Engineer: A lone tryptophan sits on a strand at this site, amid small residues and charged loops. The target is an alpha-L-fucosidase C-terminal domain-containing protein from the PVC group, possibly just one domain of it.

Target sequence: MGGRPIRSLVNENLAPYCQEDIRFTVKEGNLYAFVLARPTKDIVIKTLATGGLYEDEIARVSMLGSDERIEWNRSAAGLAIKLPQTLPGQRVVGFEIPAQ

Starting antibody Fv: VH: DVQLQESGPSLVKPSQTLSLTCSVTGDTLSFFVWSWIRKFPGNRLEYMGYVLINDDTDYNPSLKSRISITRDTSKNQYYLDLNSVTTEDTATYYCANPDLDYWGQGTLVTVSA VL: DIVLTQSPATLSVTPGNSVSLSCRASQSVRSYLHWYQQKSHESPRLLIKAASTRVSGIPSRFSGSGSGTDFTLSINSVETEDFGMYFCQQSKRAILTFGGGTKLEIK

Predicted structure:
């Protein structure tokens, strides 16, 4: 997976992002998933499903800018994350998935 | 502990809609997926589809034009609607979370004129 | 769709003997293959997850092996309580699929 600038695919006059729009980067072996619109409901990242292209085991998921413990589960349907109680920032929410 | 229980009619006429309810009790903090599975006469199991915590659904392609799975989190229930049934839809229907090995007791639904 | 083919369809065994049940996938499911037991008038019960991991509470006479497309459930020294249906199930793709089952019956 690669990272892209958050606004590279969206013209403000055409198609704003929704919480299903996810962008990935890799830094120092860690995977980062950015939800490109402030989520208002539980999040499912389908590209991180078991059996999919991301083959590494996921053992931890944390939210950037927060100490809140994240409730998550990975299945063939995706990586599901219960909506955090408190979201940092205004629009984009990032999750860190450390390397195993 | 968690329990799942199916409820609904045991007899449905051809061309009608089969509607079932799964009631979920107990600590569901570990639930992220809610599924329906059916077992035909002759012991064949078919995964029908699911609804996720974000309410996204996906369905077995063999059923996609006829099936709807929904949930009501305030009642801890989720539902199966299967439209335009035929006698081929006679089966025992299970609500389940198979990844966690939670299954309802199953309910036999017979489609007969 | 990932098709799971179980063989044999019926397996007759005298209690105390050992058996192996086969499950073959139409494409690789890596290790996302699970085994269930279902006795008459009961719901399915998970025995083995992820090809080889026995679920807590399942007797050690049950074991699973395989990866990719070829999988085996082995039962050492079958007991009378083991008779019933056995199903494999894949979770590599989100619409789960089950094998056609193997009926284990007394010889």
């Amino acid at each position: 997976m690669g990272g892209r600038p958050i606004r590279s695919l969206v013209n403000e006059n055409l198609a704003p992002y929704c919480q299903e729009d996810i962008r990935f980067t890799v830094k120092e072996g860690n995977l980062y998933a950015f939800v490109l619109a402030r989520p208002t409901k539980d999040i499912v990242i389908k590209t991180l499903a078991t059996g999919g292209l991301y083959e590494d085991e996921i053992a931890r998921v944390s939210m950037l800018g927060s100490d809140e413990r994240i409730e998550w589960n990975r299945s063939a349907a995706g990586l599901a994350i219960k909506l955090p109680q408190t979201l940092p920032g205004q629009r984009v929410v990032g999750f860190e998935i450390p390397a195993q | 502990d968690v329990q799942l229980q199916e409820s609904g009619p045991s007899l449905v006429k051809p061309s009608q809609t089969l509607s079932l309810t799964c009631s979920v009790t107990g600590d569901t903090l570990s639930f992220f997926v809610w599924s329906w599975i059916r077992k035909f006469p002759g012991n064949r199991l078919e995964y029908m589809g699911y609804v996720l915590i974000n309410d996204d659904t996906d369905y077995n392609p063999s059923l996609k034009s006829r099936i709807s799975i929904t949930r009501d989190t305030s009642k801890n229930q989720y539902y199966l609607d299967l439209n335009s049934v035929t006698t081929e839809d006679t089966a025992t229907y299970y609500c389940a979370n198979p990844d966690l090995d939670y299954w309802g007791q199953g309910t036999l639904v017979t489609v007969s004129a | 769709d990932i098709v799971l083919t179980q063989s044999p369809a019926t397996l007759s065994v005298t209690p105390g003997n050992s058996v192996s049940l086969s499950c073959r996938a139409s494409q690789s499911v890596r290790s996302y293959l699970h085994w269930y037991q279902q006795k008459s008038h009961e719901s399915p019960r998970l025995l083995i997850k992820a090809a080889s991991t026995r679920v807590s509470g399942i007797p050690s006479r049950f074991s699973g092996s395989g990866s990719g497309t070829d999988f085996t459930l082995s039962i050492n020294s079958v007991e009378t309580e083991d008779f019933g249906m056995y199903f494999c199930q894949q979770s590599k793709r989100a619409i789960l699929t089950f094998g056609g089952g193997t009926k284990l019956e007394i010889k």

Analyst: Every structure and outcome here is computed, and no affinity is measured. Numbering is sequential along each chain. Binder residues carry HC or LC, for heavy or light chain, and unlabelled residues are the target's. Each variant is compared with the template, the best design so far.

Engineer: HC Asp56, in CDR-H2, forms a salt bridge with Lys46. Is the HC D56I variant predicted to bind more strongly than the template?

Analyst: No, far more weakly. It has no reliable pose. Isoleucine cannot pair with lysine's positive charge, so the lost bridge is the likely cause.

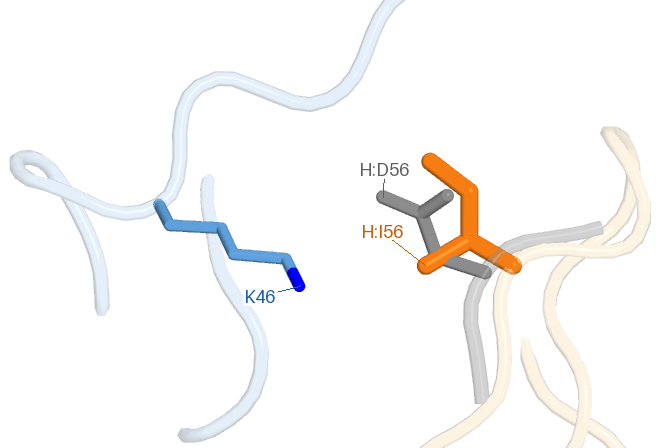
HC D56I near Lys46, overlaid on the template's pose, with the old side chain gray, the new one orange and target residues blue. These views use one predicted model apiece and draw its polar contacts as dashes; a bond that most other predictions lack is treated as absent in the text.

Engineer: HC Leu52, in the same loop, rests against Val44 and Ala77. Say what HC L52S/D56Q does to the modelled interaction.

Analyst: It loosens it greatly, leaving the pose uncertain. Serine gives up hydrophobic surface and glutamine gives up the charge facing Lys46. Either could be responsible.

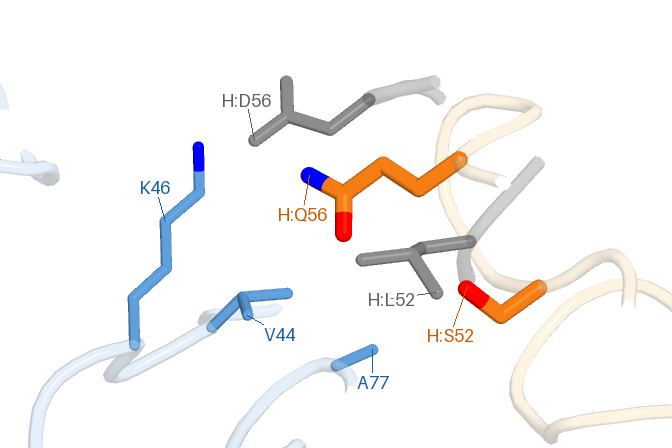
HC L52S/D56Q with Val44, Lys46 and Ala77.

Engineer: In CDR-H1, HC Leu29 makes a backbone hydrogen bond to Lys82. In CDR-L3, LC Ala94 lies against Ala76 and Ala77. Is predicted binding gained or reduced with HC L29Y/LC A94W?

Analyst: Sharply reduced, with no dependable placement. Both mutations add aromatic bulk. Tryptophan may crowd the target's alanines, but the effects cannot be separated.

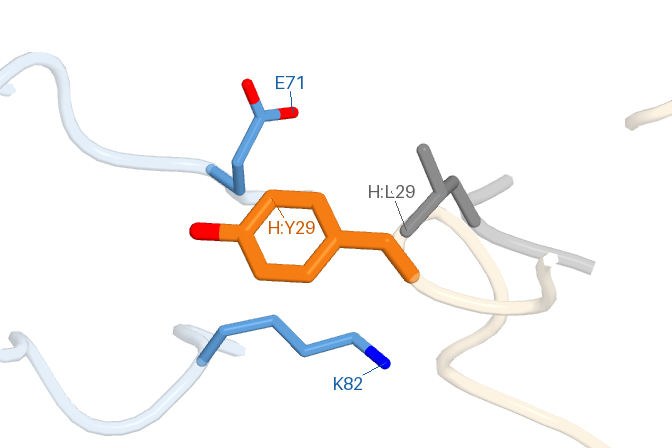
HC L29Y with Glu71 and Lys82.

Engineer: HC Phe32 in CDR-H1 nestles against Glu71, Trp72, Asn73, Ala80 and Lys82, while HC Tyr50 in CDR-H2 meets Ala77. Tell me whether HC F32W/Y50T leaves predicted binding better or worse.

Analyst: Much worse, and no convincing complex emerges. Tryptophan may be too large for the phenylalanine's niche, though replacing the tyrosine ring with threonine could also matter.

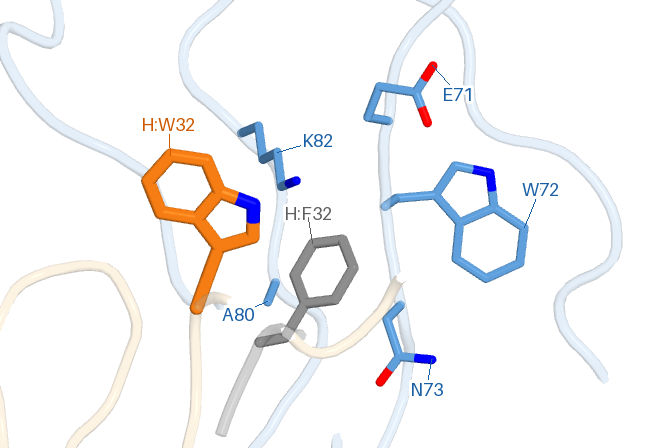
HC F32W overlaid on the template's pose, with Glu71, Trp72, Asn73, Ala80 and Lys82.

Engineer: Is predicted binding enhanced by HC L52V, at the leucine touching Val44 and Ala77?

Analyst: No, greatly diminished, without a trustworthy pose. Valine is still hydrophobic but shorter, which suggests that spanning those two residues takes leucine's reach.

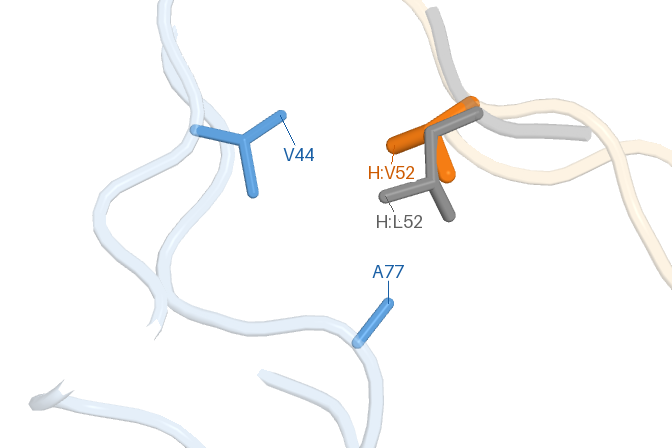
HC L52V with Val44 and Ala77.

Engineer: HC F32L/LC K92L changes the ring beside Trp72 and a CDR-L3 lysine lying on Gly51. Is it a stronger binder in the model?

Analyst: No, far weaker, and its position is unresolved. Leucine may not replace a flat ring's broad contact, but losing the lysine could contribute too.

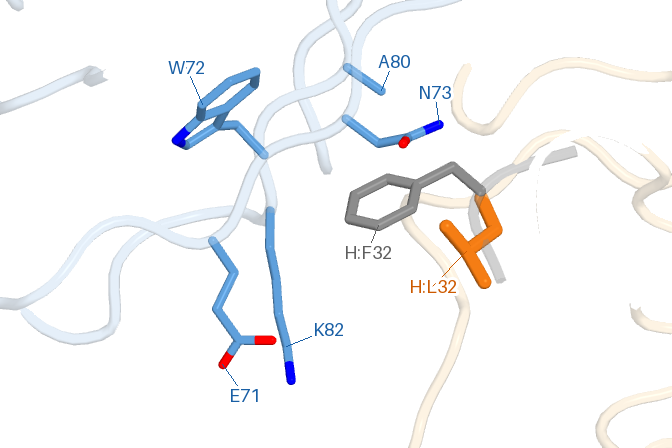
HC F32L with Glu71, Trp72, Asn73, Ala80 and Lys82.

Engineer: HC Leu29 has its backbone bond to Lys82, and LC Arg93 in CDR-L3 only grazes Ala76. Say what HC L29H/LC R93K does to the predicted interaction.

Analyst: It tightens it, and this variant becomes the template. HC His29 keeps the bond and LC Lys93 still grazes Ala76, while LC Arg30 in CDR-L1 loses its packing against Glu55. These contacts don't explain the gain, and neither mutation can take sole credit.

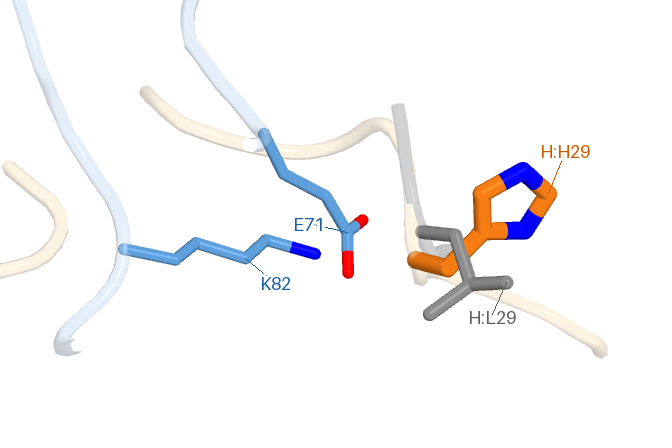
HC L29H with Glu71 and Lys82.

Engineer: HC Ser30 in CDR-H1 has no consistent contact with the target. Is computed binding gained or reduced with HC S30D?

Analyst: Reduced. The aspartate only brushes Lys82 and forms no salt bridge. Its charge may cost more than it returns, though the contacts give no clear reason.

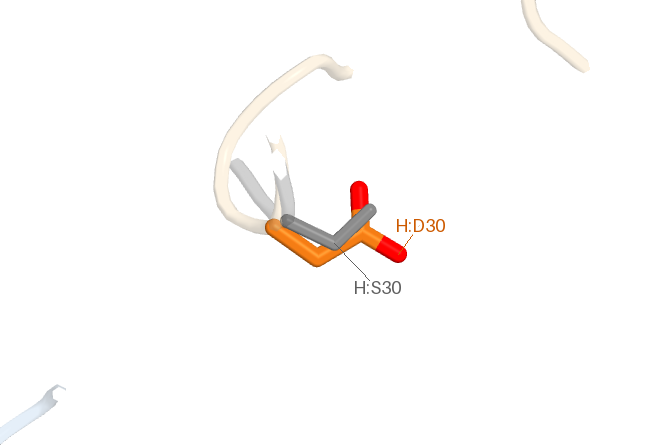
HC S30D, with no target residue close enough to draw.

Engineer: HC Ile53 in CDR-H2 sits against Asp42, Ala80 and Lys82. Tell me whether HC I53M leaves modelled binding better or worse.

Analyst: Far worse, with no credible pose. Methionine is hydrophobic too, but longer and more flexible, so this spot probably prefers a compact, branched shape.

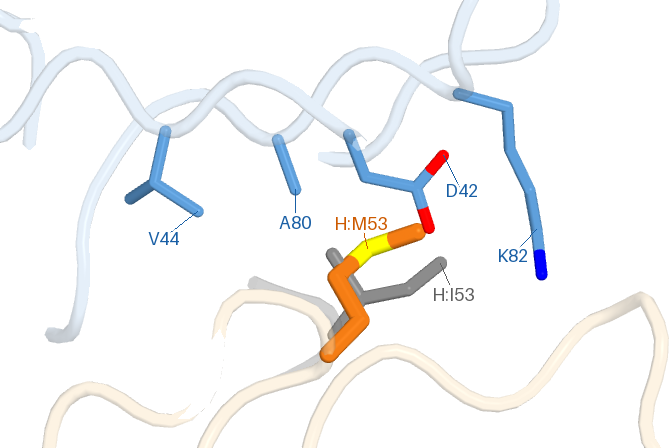
HC I53M with Asp42, Val44, Ala80 and Lys82.

Engineer: Is predicted binding enhanced by HC I53Q, at the same contact?

Analyst: No, severely diminished, and the pose is again uncertain. An amide might seem to suit Asp42 and Lys82, but the isoleucine probably uses the nonpolar parts of their side chains.

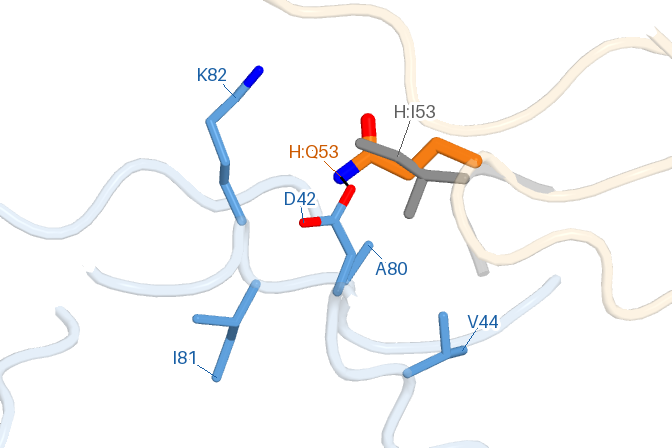
HC I53Q with Asp42, Val44, Ala80, Ile81 and Lys82.

Engineer: HC Tyr50 leans on Ala77. Is HC Y50H expected to bind more strongly than the template?

Analyst: Yes, far more strongly, so it joins HC L29H/LC R93K in the template. The histidine hardly reaches Ala77, and LC Ala94 eases off Ala76. However, HC Asp58 in CDR-H2 gains a salt bridge with Lys46, and LC Arg30 packs against Glu55 again. The smaller ring may let the binder settle into better charge pairing.

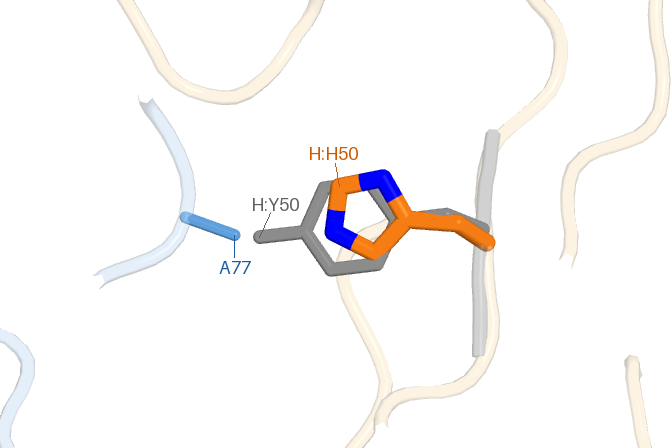
HC Y50H with Ala77.

Engineer: HC Ile53 now rests on Asp42 and Lys82. Say what HC I53L does to the computed interaction.

Analyst: It loosens it, although leucine touches the same residues. Since methionine and glutamine also lose, isoleucine's branching near the backbone may provide the best fit or steady the loop.

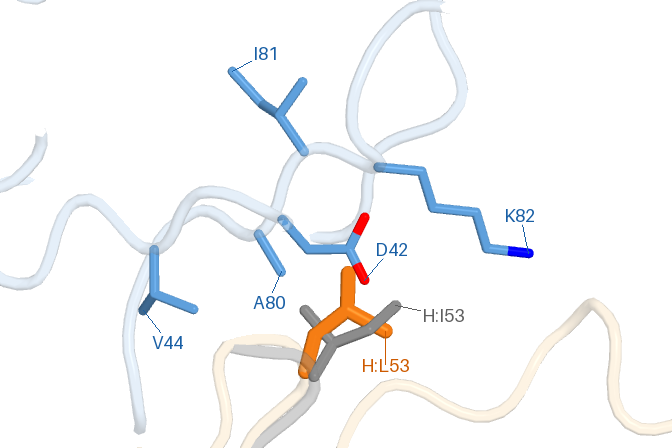
HC I53L with Asp42, Val44, Ala80, Ile81 and Lys82.

Engineer: HC Asn54 in CDR-H2 contacts Val44, and LC Ala94 now just skims Ala76 and Ala77. Is predicted binding gained or reduced with HC N54S/LC A94V?

Analyst: Heavily reduced, with no settled pose. Serine may fall short of Val44, or valine may crowd the alanines.

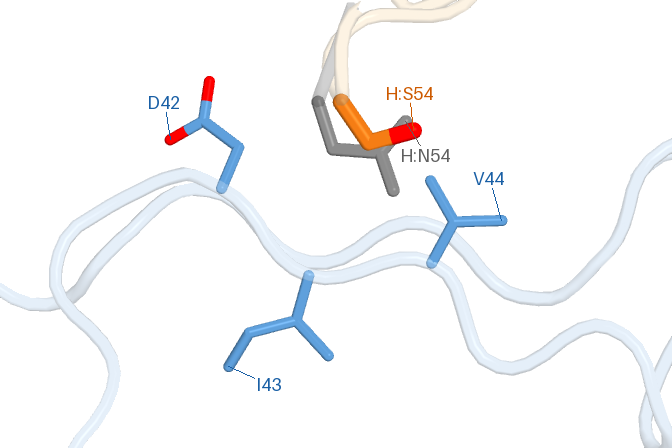
HC N54S with Asp42, Ile43 and Val44.

Engineer: HC Val33 in CDR-H1 barely reaches Ser75, and HC Asp56 pairs with Lys46. Tell me whether HC V33P/D56E leaves predicted binding better or worse.

Analyst: Much worse. The glutamate keeps the bridge but comes near the like-charged Glu20. The proline still skims Ser75, yet CDR-H1 shifts its contacts. HC Phe31 now meets Glu71 and Trp72 and makes a backbone hydrogen bond to Asn73, while HC Phe32 leaves Trp72 and Asn73 and HC His29 loses its bond to Lys82. Repulsion, loop distortion or both could be responsible.

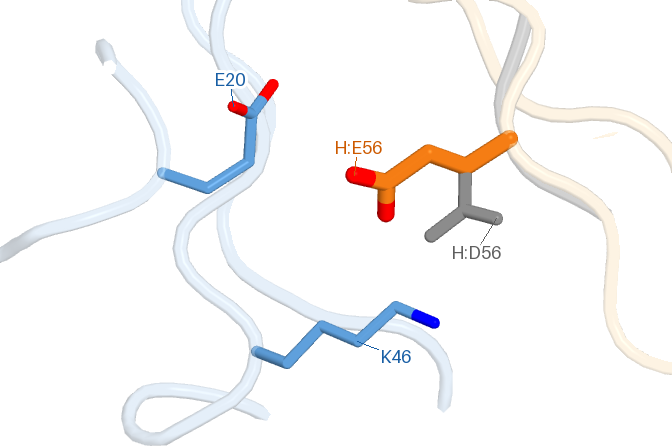
HC D56E with Glu20 and Lys46.

Engineer: Is modelled binding enhanced by HC N54S/LC A94E, again at the residues facing Val44 and the two alanines?

Analyst: No, drastically diminished, with no reliable placement. Alanines offer glutamate no charge partner. The recurring serine is also suspect, but it never appears alone.

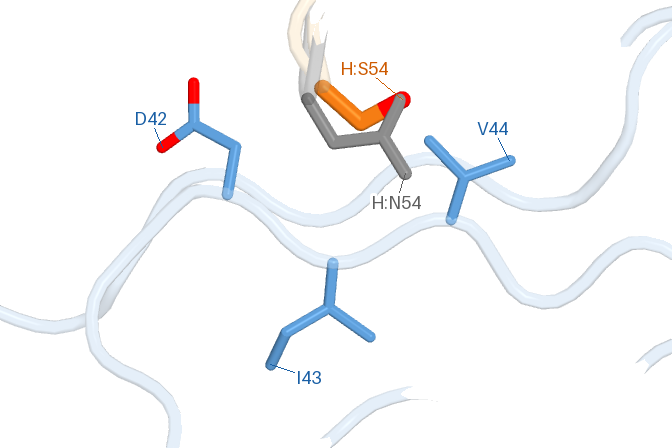
HC N54S beside Asp42, Ile43 and Val44.

Engineer: HC N54P/LC K93S replaces the asparagine on Val44 and the lysine grazing Ala76. Is it predicted to be a stronger binder?

Analyst: No, far weaker, and its pose is in doubt. Proline removes a backbone NH and may distort CDR-H2. Every variant lacking HC Asn54 fares badly, though each carries a second mutation.

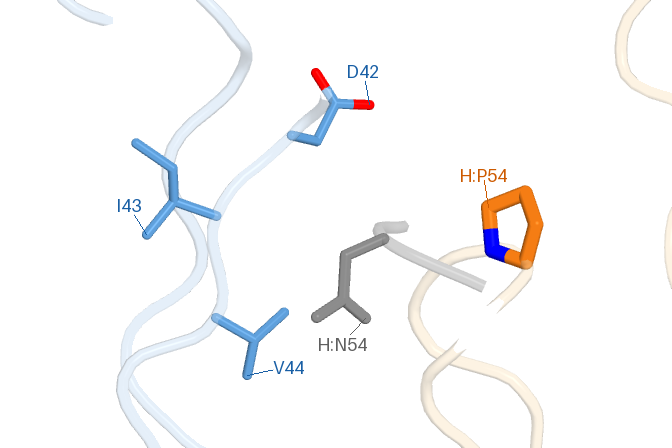
HC N54P overlaid on the template's pose, with Asp42, Ile43 and Val44.

Engineer: LC Tyr32 in CDR-L1 covers Thr50 and Gly51. LC Lys92 lies on Gly51 and hydrogen-bonds to its backbone. Say what LC Y32R/K92T does to the predicted interaction.

Analyst: It loosens it. The arginine keeps only Thr50, and the threonine merely brushes Thr50, Gly51 and Ala76, without the hydrogen bond. LC Arg30 also stops packing against Glu55. Glycine leaves its backbone exposed, which probably suits the original flat ring and long hydrogen-bond donor.

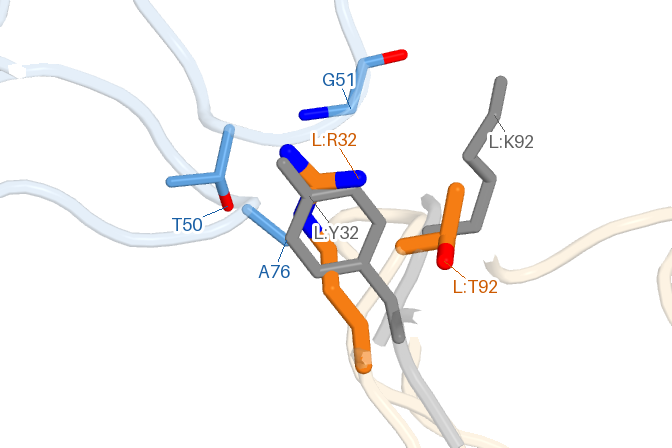
LC Y32R/K92T with Thr50, Gly51 and Ala76.

Engineer: HC His29 makes the backbone hydrogen bond to Lys82. Is predicted binding gained or reduced with HC H29S?

Analyst: Neither; it's about unchanged, and the template keeps histidine. Serine preserves the bond, as expected if this contact depends little on the side chain.

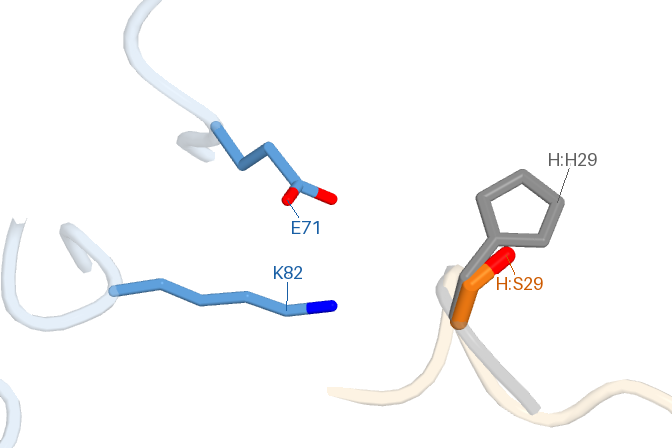
HC H29S with Glu71 and Lys82.

Engineer: Which design comes out best overall?

Analyst: The one carrying HC L29H/Y50H/LC R93K. It has a confidently modelled interface and is predicted to bind far better than the start.

Its sequence is: VH: DVQLQESGPSLVKPSQTLSLTCSVTGDTHSFFVWSWIRKFPGNRLEYMGHVLINDDTDYNPSLKSRISITRDTSKNQYYLDLNSVTTEDTATYYCANPDLDYWGQGTLVTVSA VL: DIVLTQSPATLSVTPGNSVSLSCRASQSVRSYLHWYQQKSHESPRLLIKAASTRVSGIPSRFSGSGSGTDFTLSINSVETEDFGMYFCQQSKKAILTFGGGTKLEIK

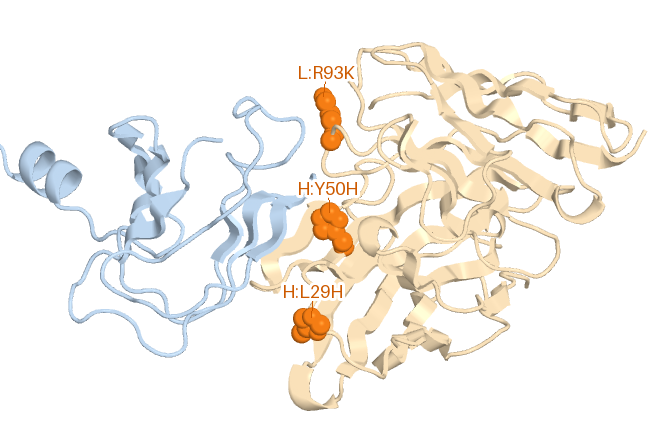
The whole final complex, with the target pale blue, the binder pale orange and side chains that differ from the start as orange spheres.

Engineer: What does this target want from a binder?

Analyst: The predictions favor a closely fitted CDR-H2, with leucine at HC 52 across Val44 and Ala77, isoleucine at HC 53 against Asp42 and Lys82, and aspartates at HC 56 and HC 58 facing Lys46. Histidine is preferred over tyrosine at HC 50. HC 29 supplies a backbone bond and accepts histidine or serine about equally.

On less direct evidence, they favor HC Phe32 beside Trp72, HC Asn54 on Val44, LC Tyr32 and LC Lys92 over Gly51, and a small residue at LC 94. LC Arg30, never mutated, pairs with Glu55.

They argue against shortening HC Leu52, reshaping HC Ile53, removing the charge at HC 56 or adding a negative one at HC 30. Prolines in these heavy-chain loops and a longer acid near Glu20 also look risky, though both appear only in paired mutations.